# Design review: a helical minibinder against an HTH merR-type domain-containing protein

The binder covers a long, mostly helical surface of an HTH merR-type domain-containing protein, where leucines and valines lie among charged and polar side chains. Two binder helices run along this surface.

Target sequence: MRHTATDLSHHLYRIGELARISGISPRTIDYYTGLGLLSPVKRSGGNYRLYNDETLERIRRIEQLKAQKFTLEEIRDQFSALNKVTPSEHVSRKLADLHTHLSQLEREVKELEPVLEQLKPLQAKRLFQAITPQTAAVVEALLLLLNKSNLM

Starting binder: MNPFQRLLHSIVSIAIRIIGRLKNMVFKYMRKEKDPEAREHFRETLENYSELERGLRKEKRKLEQ

Predicted structure:
């Protein structure tokens, strides 16, 4: 039997309480939920939307990615690949596209590696200062996607 | 492993390889750096990449089970 919200946390939040602790408006939380970025824990038996501590962590990750210039649509596309509202064929196509883009990136990094290794130390510092937050954001988004697929 | 899980596994594996290449490049610069502040920056960058890699490897192991 699959775990329920109570196994993840016994602290459940309605939208107003989640808004207060996360620092974003209830309207924004509702908007993220409609986009599929957030999933309520319970919805059966009533029309309540209840969220857990995992949702709070997801909000923080979404806000971090926004600060790094990802659009909500870009974030949604990456996260919705494994959501229960997306058909299996659409998810598979999006994941195949991601695989292709990552393979191309790997080849480009490999081809640029000799050039990158020739940068002066200050140039290298500036390069890694510029790319590390973006790299972290992409990996964090991927980790979120993988965590969602494991729970389903 | 089903085809969906195999695709996720491949995606994670590529991400790990990319991070590894970036870490190697940063490590080479850190070893050559004489300025303590710049060396500390490279060290922090390596630690960030190492944490990301550990997370990816944890998820990769889950897919292999």
């Amino acid at each position: 039997m699959r775990h329920t919200a109570t196994d993840l946390s016994h602290h459940l939040y309605r939208i107003g309480e989640l808004a207060r602790i996360s620092g974003i408006s209830p309207r924004t939380i509702d908007y993220y939920t409609g986009l599929g970025l957030l999933s309520p824990v319970k919805r059966s038996g009533g029309n309540y939307r209840l969220y857990n501590d995992e949702t709070l962590e997801r909000i923080r990750r979404i806000e971090q990615l926004k600060a790094q210039k990802f659009t909500l649509e870009e974030i949604r596309d990456q996260f919705s690949a494994l959501n229960k509202v997306t058909p299996s064929e659409h998810v598979s196509r999006k994941l195949a596209d991601l695989h292709t883009h990552l393979s191309q990136l790997e080849r480009e990094v490999k081809e640029l590696e000799p050039v990158l290794e020739q940068l002066k130390p200050l140039q290298a510092k500036r390069l890694f200062q510029a790319i590390t937050p973006q790299t972290a954001a992409v990996v964090e988004a991927l980790l979120l996607l993988l965590n969602k697929s494991n729970l389903m | 492993m089903n085809p969906f899980q195999r695709l996720l596994h491949s995606i994670v594996s590529i991400a790990i390889r990319i991070i590894g290449r970036l870490k190697n490049m940063v490590f080479k610069y850190m070893r050559k750096e004489k300025d303590p502040e710049a060396r500390e920056h490279f060290r922090e960058t390596l630690e960030n990449y190492s944490e990301l890699e550990r997370g990816l490897r944890k998820e990769k192991r889950k897919l292999e089970q």

All structures and binding effects are evaluated by computation, without experimental measurement. Residues numbered up to 65 here are the binder's, and higher numbers are the target's. Each mutant is made from, and compared with, the best design so far.

## Polar contacts and the leucine-rich patch

The first mutant combines p.Arg17Ile and p.Tyr49Leu. Binder Arg17 forms a salt bridge with target Glu106, while Tyr49 hydrogen-bonds to Thr132 and lies against Thr135. Taken together, the substitutions appear to disfavor predicted binding strongly. Ile17 still touches Glu106 but cannot pair with its charge, and Leu49 has no stable contact. Either loss could be responsible.

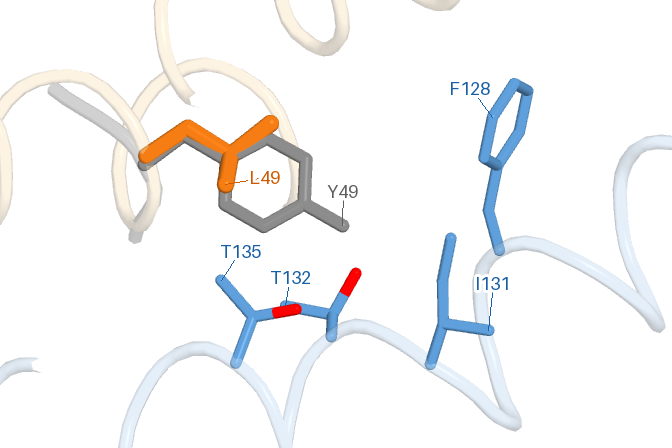
Binder p.Tyr49Leu, with the old side chain gray and the new one orange, beside target Phe128, Thr132 and Thr135 in blue. These views use one predicted model apiece and draw its polar contacts as dashes; only those that persist from model to model count as bonds in the text.

Next, p.Ala15Arg replaces an alanine that grazes target Leu142, and p.Arg21Asp an arginine that touches Val109 and Lys110 and pairs with Glu113. These are expected to lower affinity sharply. No reliable pose emerges, so crowding by Arg15 and repulsion between Asp21 and Glu113 remain conjectures.

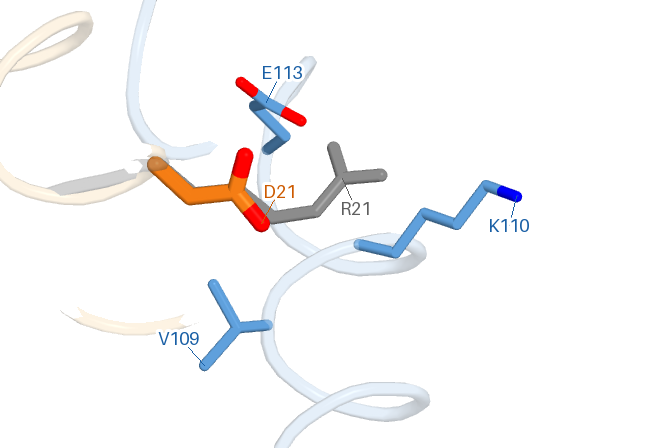
Binder p.Arg21Asp, laid onto the earlier pose, near target Val109, Lys110 and Glu113.

The substitutions p.Leu8Glu and p.Leu56His alter leucines that meet target Leu95 and Leu146, and Val139 and Leu143, respectively. The predicted binding outlook is strongly negative. The binder cannot be placed with confidence, plausibly because polar groups are costly to bury against these hydrophobic residues.

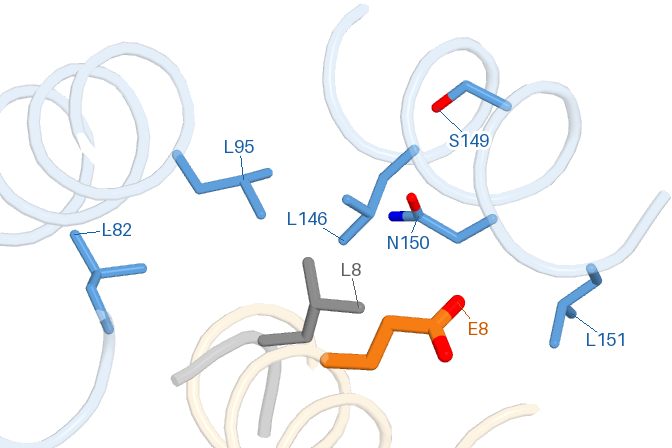
Binder p.Leu8Glu near target Leu95, Leu146 and Ser149.

## The target loop and the helix beyond it

Binder Tyr29 hydrogen-bonds to the target backbone at Leu116, Glu117 and Leu119, and Leu52 touches Ala136 and Val139. As a pair, p.Tyr29Thr and p.Leu52Ala appear binding-neutral in the prediction and are not kept. Thr29 reaches only Ala124, and Ala52 only Val139. The tyrosine's hydrogen bonds may therefore offer little net gain over bonds to water.

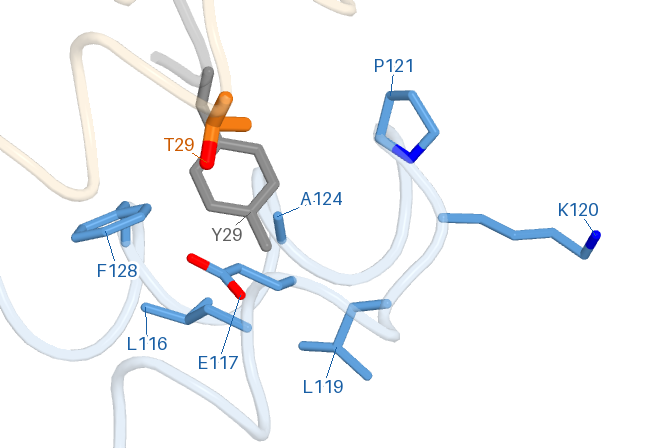
Binder p.Tyr29Thr near target Leu116, Glu117, Leu119 and Ala124.

Another mutant joins p.Leu22Ile, p.Tyr29Leu and p.Leu56Phe. Leu22 skims target Phe128, Ile131 and Thr135, Tyr29 meets the loop at Leu119, and Leu56 covers Val139 and Leu143. The set is expected to lower affinity. Ile22 and Leu29 both reach Phe128 and Phe56 adds Leu142 and Leu146, but binder Leu8 and Val12 lose Leu146. The larger ring may displace its neighbors.

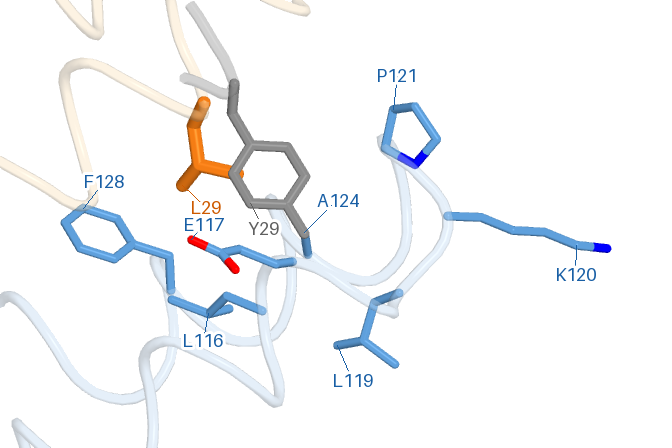
Binder p.Tyr29Leu beside target Leu119, Ala124 and Phe128.

Here p.Tyr49Leu, at the contact with target Thr132 and Thr135, accompanies p.Lys62Tyr, at a marginal contact with Asn150. The computed binding outlook is strongly negative. Tyr62 stays marginal, while Leu49 again loses its hold. Two large setbacks now share this substitution, which implicates the missing tyrosine without isolating it.

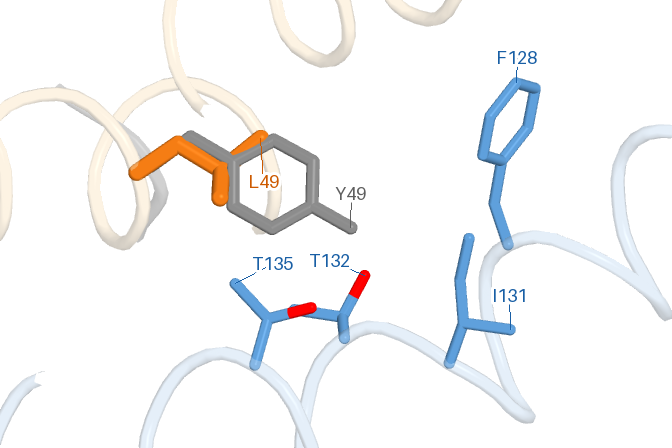
Binder p.Tyr49Leu opposite target Ile131, Thr132 and Thr135.

The pair p.Leu22Ala and p.Leu52His changes one leucine loosely adjoining target Phe128 and another resting on Ala136 and Val139. Together they appear to disfavor modelled binding. Ala22 has no lasting contact, while His52 keeps both partners. A cavity at 22 or a polar ring on a nonpolar patch could explain this. The starting binder remains the best design so far.

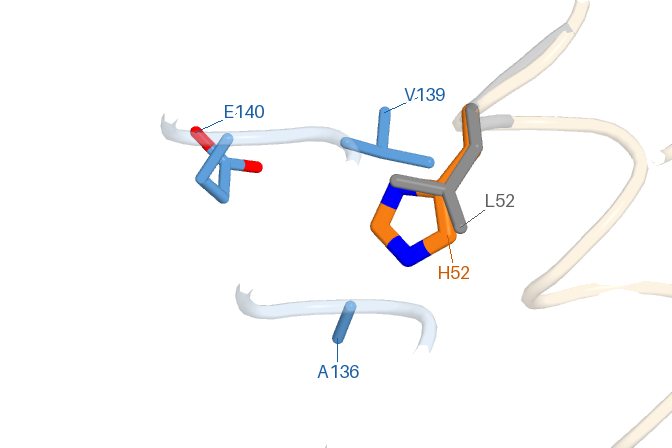
Binder p.Leu52His near target Ala136, Val139 and Glu140, with the old binder laid onto the new pose.

## Around target Lys110 and Phe128

Binder Arg21 pairs with target Glu113 but sits near the like charge of Lys110, and Tyr29 bonds to the backbone around the loop. The substitutions p.Arg21Leu and p.Tyr29Phe are expected to raise affinity, and both are carried forward. Leu21 retains Val109 and Lys110, while binder Lys28 takes up the Glu113 salt bridge. Phe29 gives up the hydrogen bonds and gains Phe128. Relief of repulsion and aromatic packing are both plausible contributors.

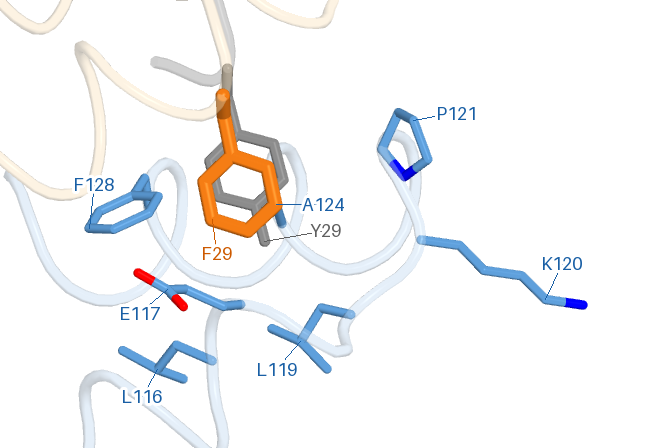
Binder p.Tyr29Phe among target Glu117, Leu119, Ala124 and Phe128.

On the second helix come p.His41Phe, p.Asn48Val and p.Gly55Ala. His41 touches target Lys125 and Gln129, while Asn48 hardly reaches Thr132 and Gly55 hardly reaches Leu143. The predicted binding outlook is positive, and this becomes the best design so far. Phe41 and binder Tyr49 both gain Phe128, Val48 settles against Thr132, and Ala55 meets Leu143, although the bridge from Lys28 to Glu113 goes. Fuller nonpolar packing probably helps, and alanine may steady the helix, but the credit cannot be divided.

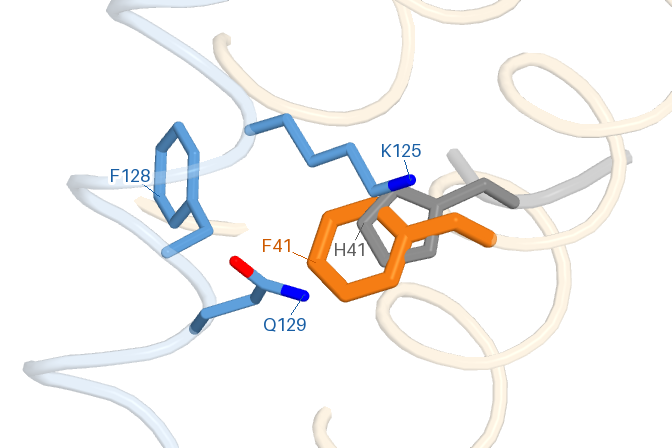
Binder p.His41Phe beside target Lys125, Phe128 and Gln129.

## Along the helices bearing target His99 and Leu146

Binder Ile14 spans target His99, Leu102, Ser103 and Glu106, and Lys28 pairs with Glu117. Taken together, p.Ile14Leu and p.Lys28Leu appear to disfavor predicted binding. Leu14 loses Glu106, and Leu28 only brushes Glu117. The added hydrophobicity seems to bring no packing to offset the lost salt bridge.

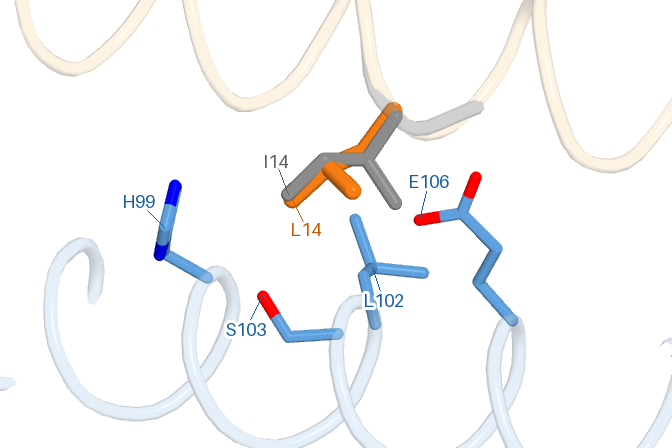
Binder p.Ile14Leu near target His99, Leu102, Ser103 and Glu106.

The next mutant carries p.Leu8Tyr, p.Met25Tyr and p.Leu56Asp. Leu8 contacts target Leu95 and Leu146, Met25 contacts Glu113 and Leu116, and Leu56 contacts Val139 and Leu143. Affinity is expected to fall. Tyr8 adds a hydrogen bond to Ser149 and Tyr25 one to the Val109 backbone, but Asp56 nearly loses both partners. A charge facing that hydrophobic patch may outweigh the new bonds.

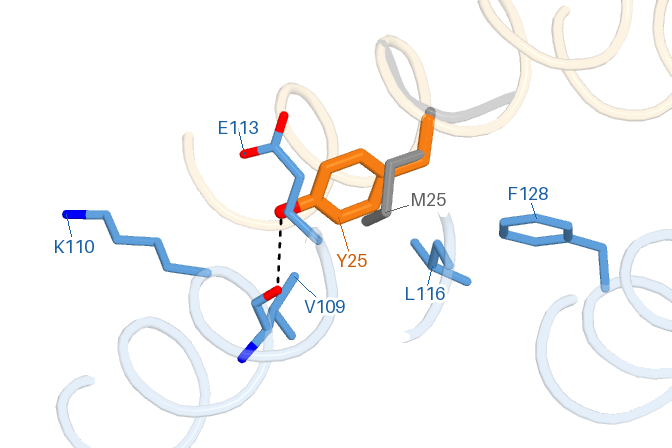
Binder p.Met25Tyr near target Val109, Glu113 and Leu116, with the old binder laid onto the new pose.

Binder Ile11 nestles among target Leu95, Leu98, His99 and Leu142, whereas Leu63 just grazes Leu146 and Asn150. For p.Ile11Val with p.Leu63Gln, the computed binding outlook is about neutral, and neither is kept. Val11 loses Leu142, while Gln63 hydrogen-bonds to Ser149 and the Leu146 backbone. The effects may be small, or may cancel.

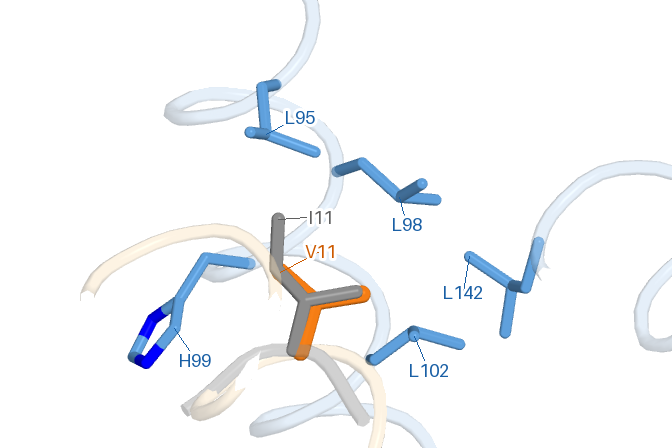
Binder p.Ile11Val among target Leu95, Leu98, His99 and Leu142.

The substitutions p.Ile14Trp and p.Glu59Trp replace the isoleucine over target His99 and Leu102 and a glutamate that touches Leu146 and hydrogen-bonds to Asn150. Jointly they appear to disfavor modelled binding severely. Trp14 bonds to His99, which loses its bond to binder Ser10. Trp59 trades Asn150 for Asn147 and Leu151. The bulky rings may strain the fit, though the contacts hardly explain so large a drop.

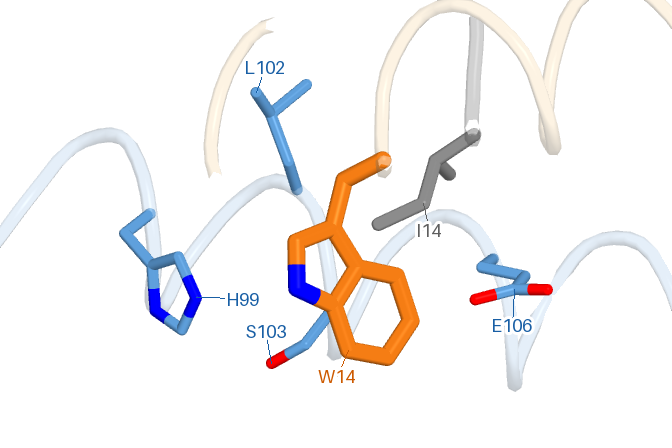
Binder p.Ile14Trp against target His99, Leu102, Ser103 and Glu106.

Binder Arg17 pairs with target Glu106, Phe29 touches Glu117, Leu119, Ala124 and Phe128, and Ala55 meets Leu143. The combination of p.Arg17Met, p.Phe29Met and p.Ala55Leu is expected to lower affinity. Met17 forfeits the salt bridge, and Met29 keeps only Ala124. Leu55 holds Leu143, but neighboring Leu56 loses it. Any of these losses could contribute.

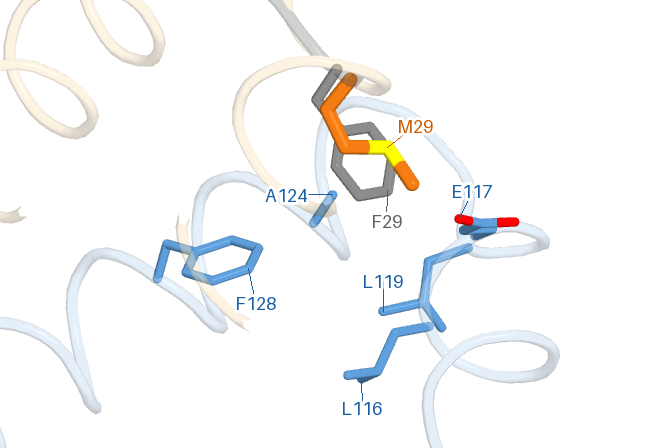
Binder p.Phe29Met near target Glu117, Leu119, Ala124 and Phe128.

With p.Leu7Phe and p.Glu59Phe, rings replace a leucine on target Leu95, Ala96 and His99 and the glutamate bonded to Asn150. The predicted binding outlook is roughly neutral, so the best design so far stands. Phe7 keeps the same partners, and Phe59 spreads across Leu143, Leu146, Asn147 and Asn150. Binder Ile11, Ile14 and Ala55 each lose a contact, perhaps offsetting the gains.

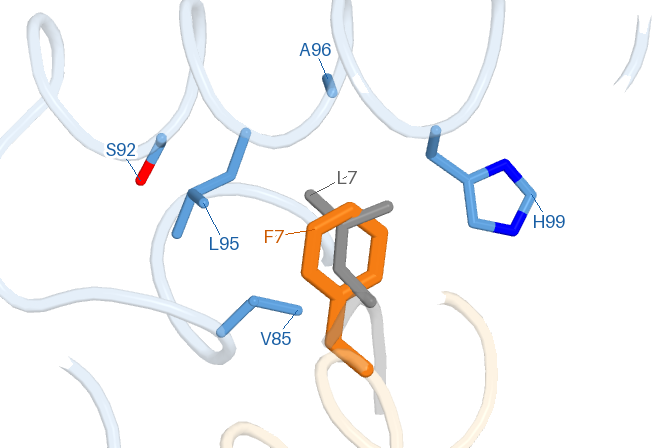
Binder p.Leu7Phe beside target Leu95, Ala96 and His99.

The pair p.Ile11Val and p.Leu63Ala shortens the isoleucine among target Leu95, Leu98, His99 and Leu142 and the leucine skimming Leu146 and Asn150. Together they appear binding-neutral in the prediction and are not adopted. Val11 keeps all four partners, and Ala63 only grazes Asn150. Both positions seem to tolerate a smaller side chain.

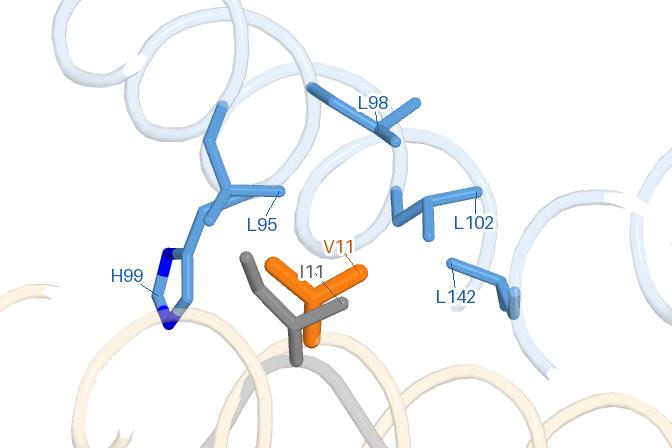
Binder p.Ile11Val near target Leu95, Leu98, His99 and Leu142.

## The whole interface

The best design overall carries p.Arg21Leu, p.Tyr29Phe, p.His41Phe, p.Asn48Val and p.Gly55Ala. Its interface is modelled with confidence, and it is predicted to bind far better than the starting binder.

Final binder: MNPFQRLLHSIVSIAIRIIGLLKNMVFKFMRKEKDPEAREFFRETLEVYSELERALRKEKRKLEQ

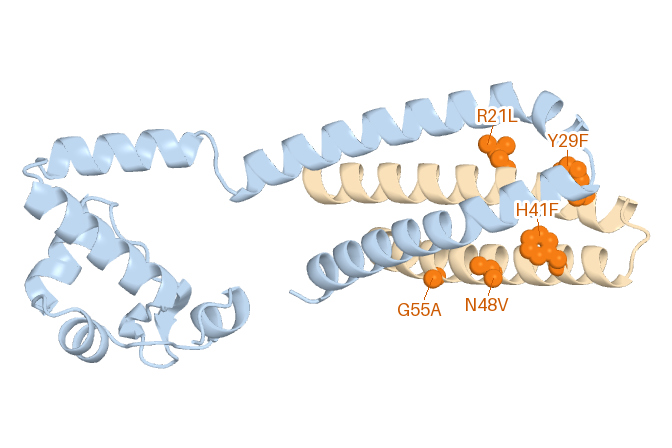
The final complex, with the target pale blue, the binder pale orange and the side chains that differ from the start as orange spheres.

The predictions favor a continuous nonpolar face with a few well-placed polar partners. On the binder's first helix, that means hydrophobic residues at 7, 8 and 11, isoleucine at 14, and leucine at 21 beside target Lys110, with Arg17 and Lys28 paired to target Glu106 and Glu117. Around target Phe128, they favor aromatic rings at binder positions 29, 41 and 49, with Tyr49 also bonding to Thr132. Compact Val48 and Ala55 fill out the second helix, alongside Leu56 on target Val139 and Leu143.

Mutants are predicted to fare worse when they replace Tyr49 with leucine, remove the salt bridges at 17 or 28, put acids at 8, 21 or 56, put histidine at 52 or 56, or enlarge 14 or 56. Extra hydrogen bonds alone do not assure a predicted gain. Because every substitution comes with others, these preferences for single positions remain inferences.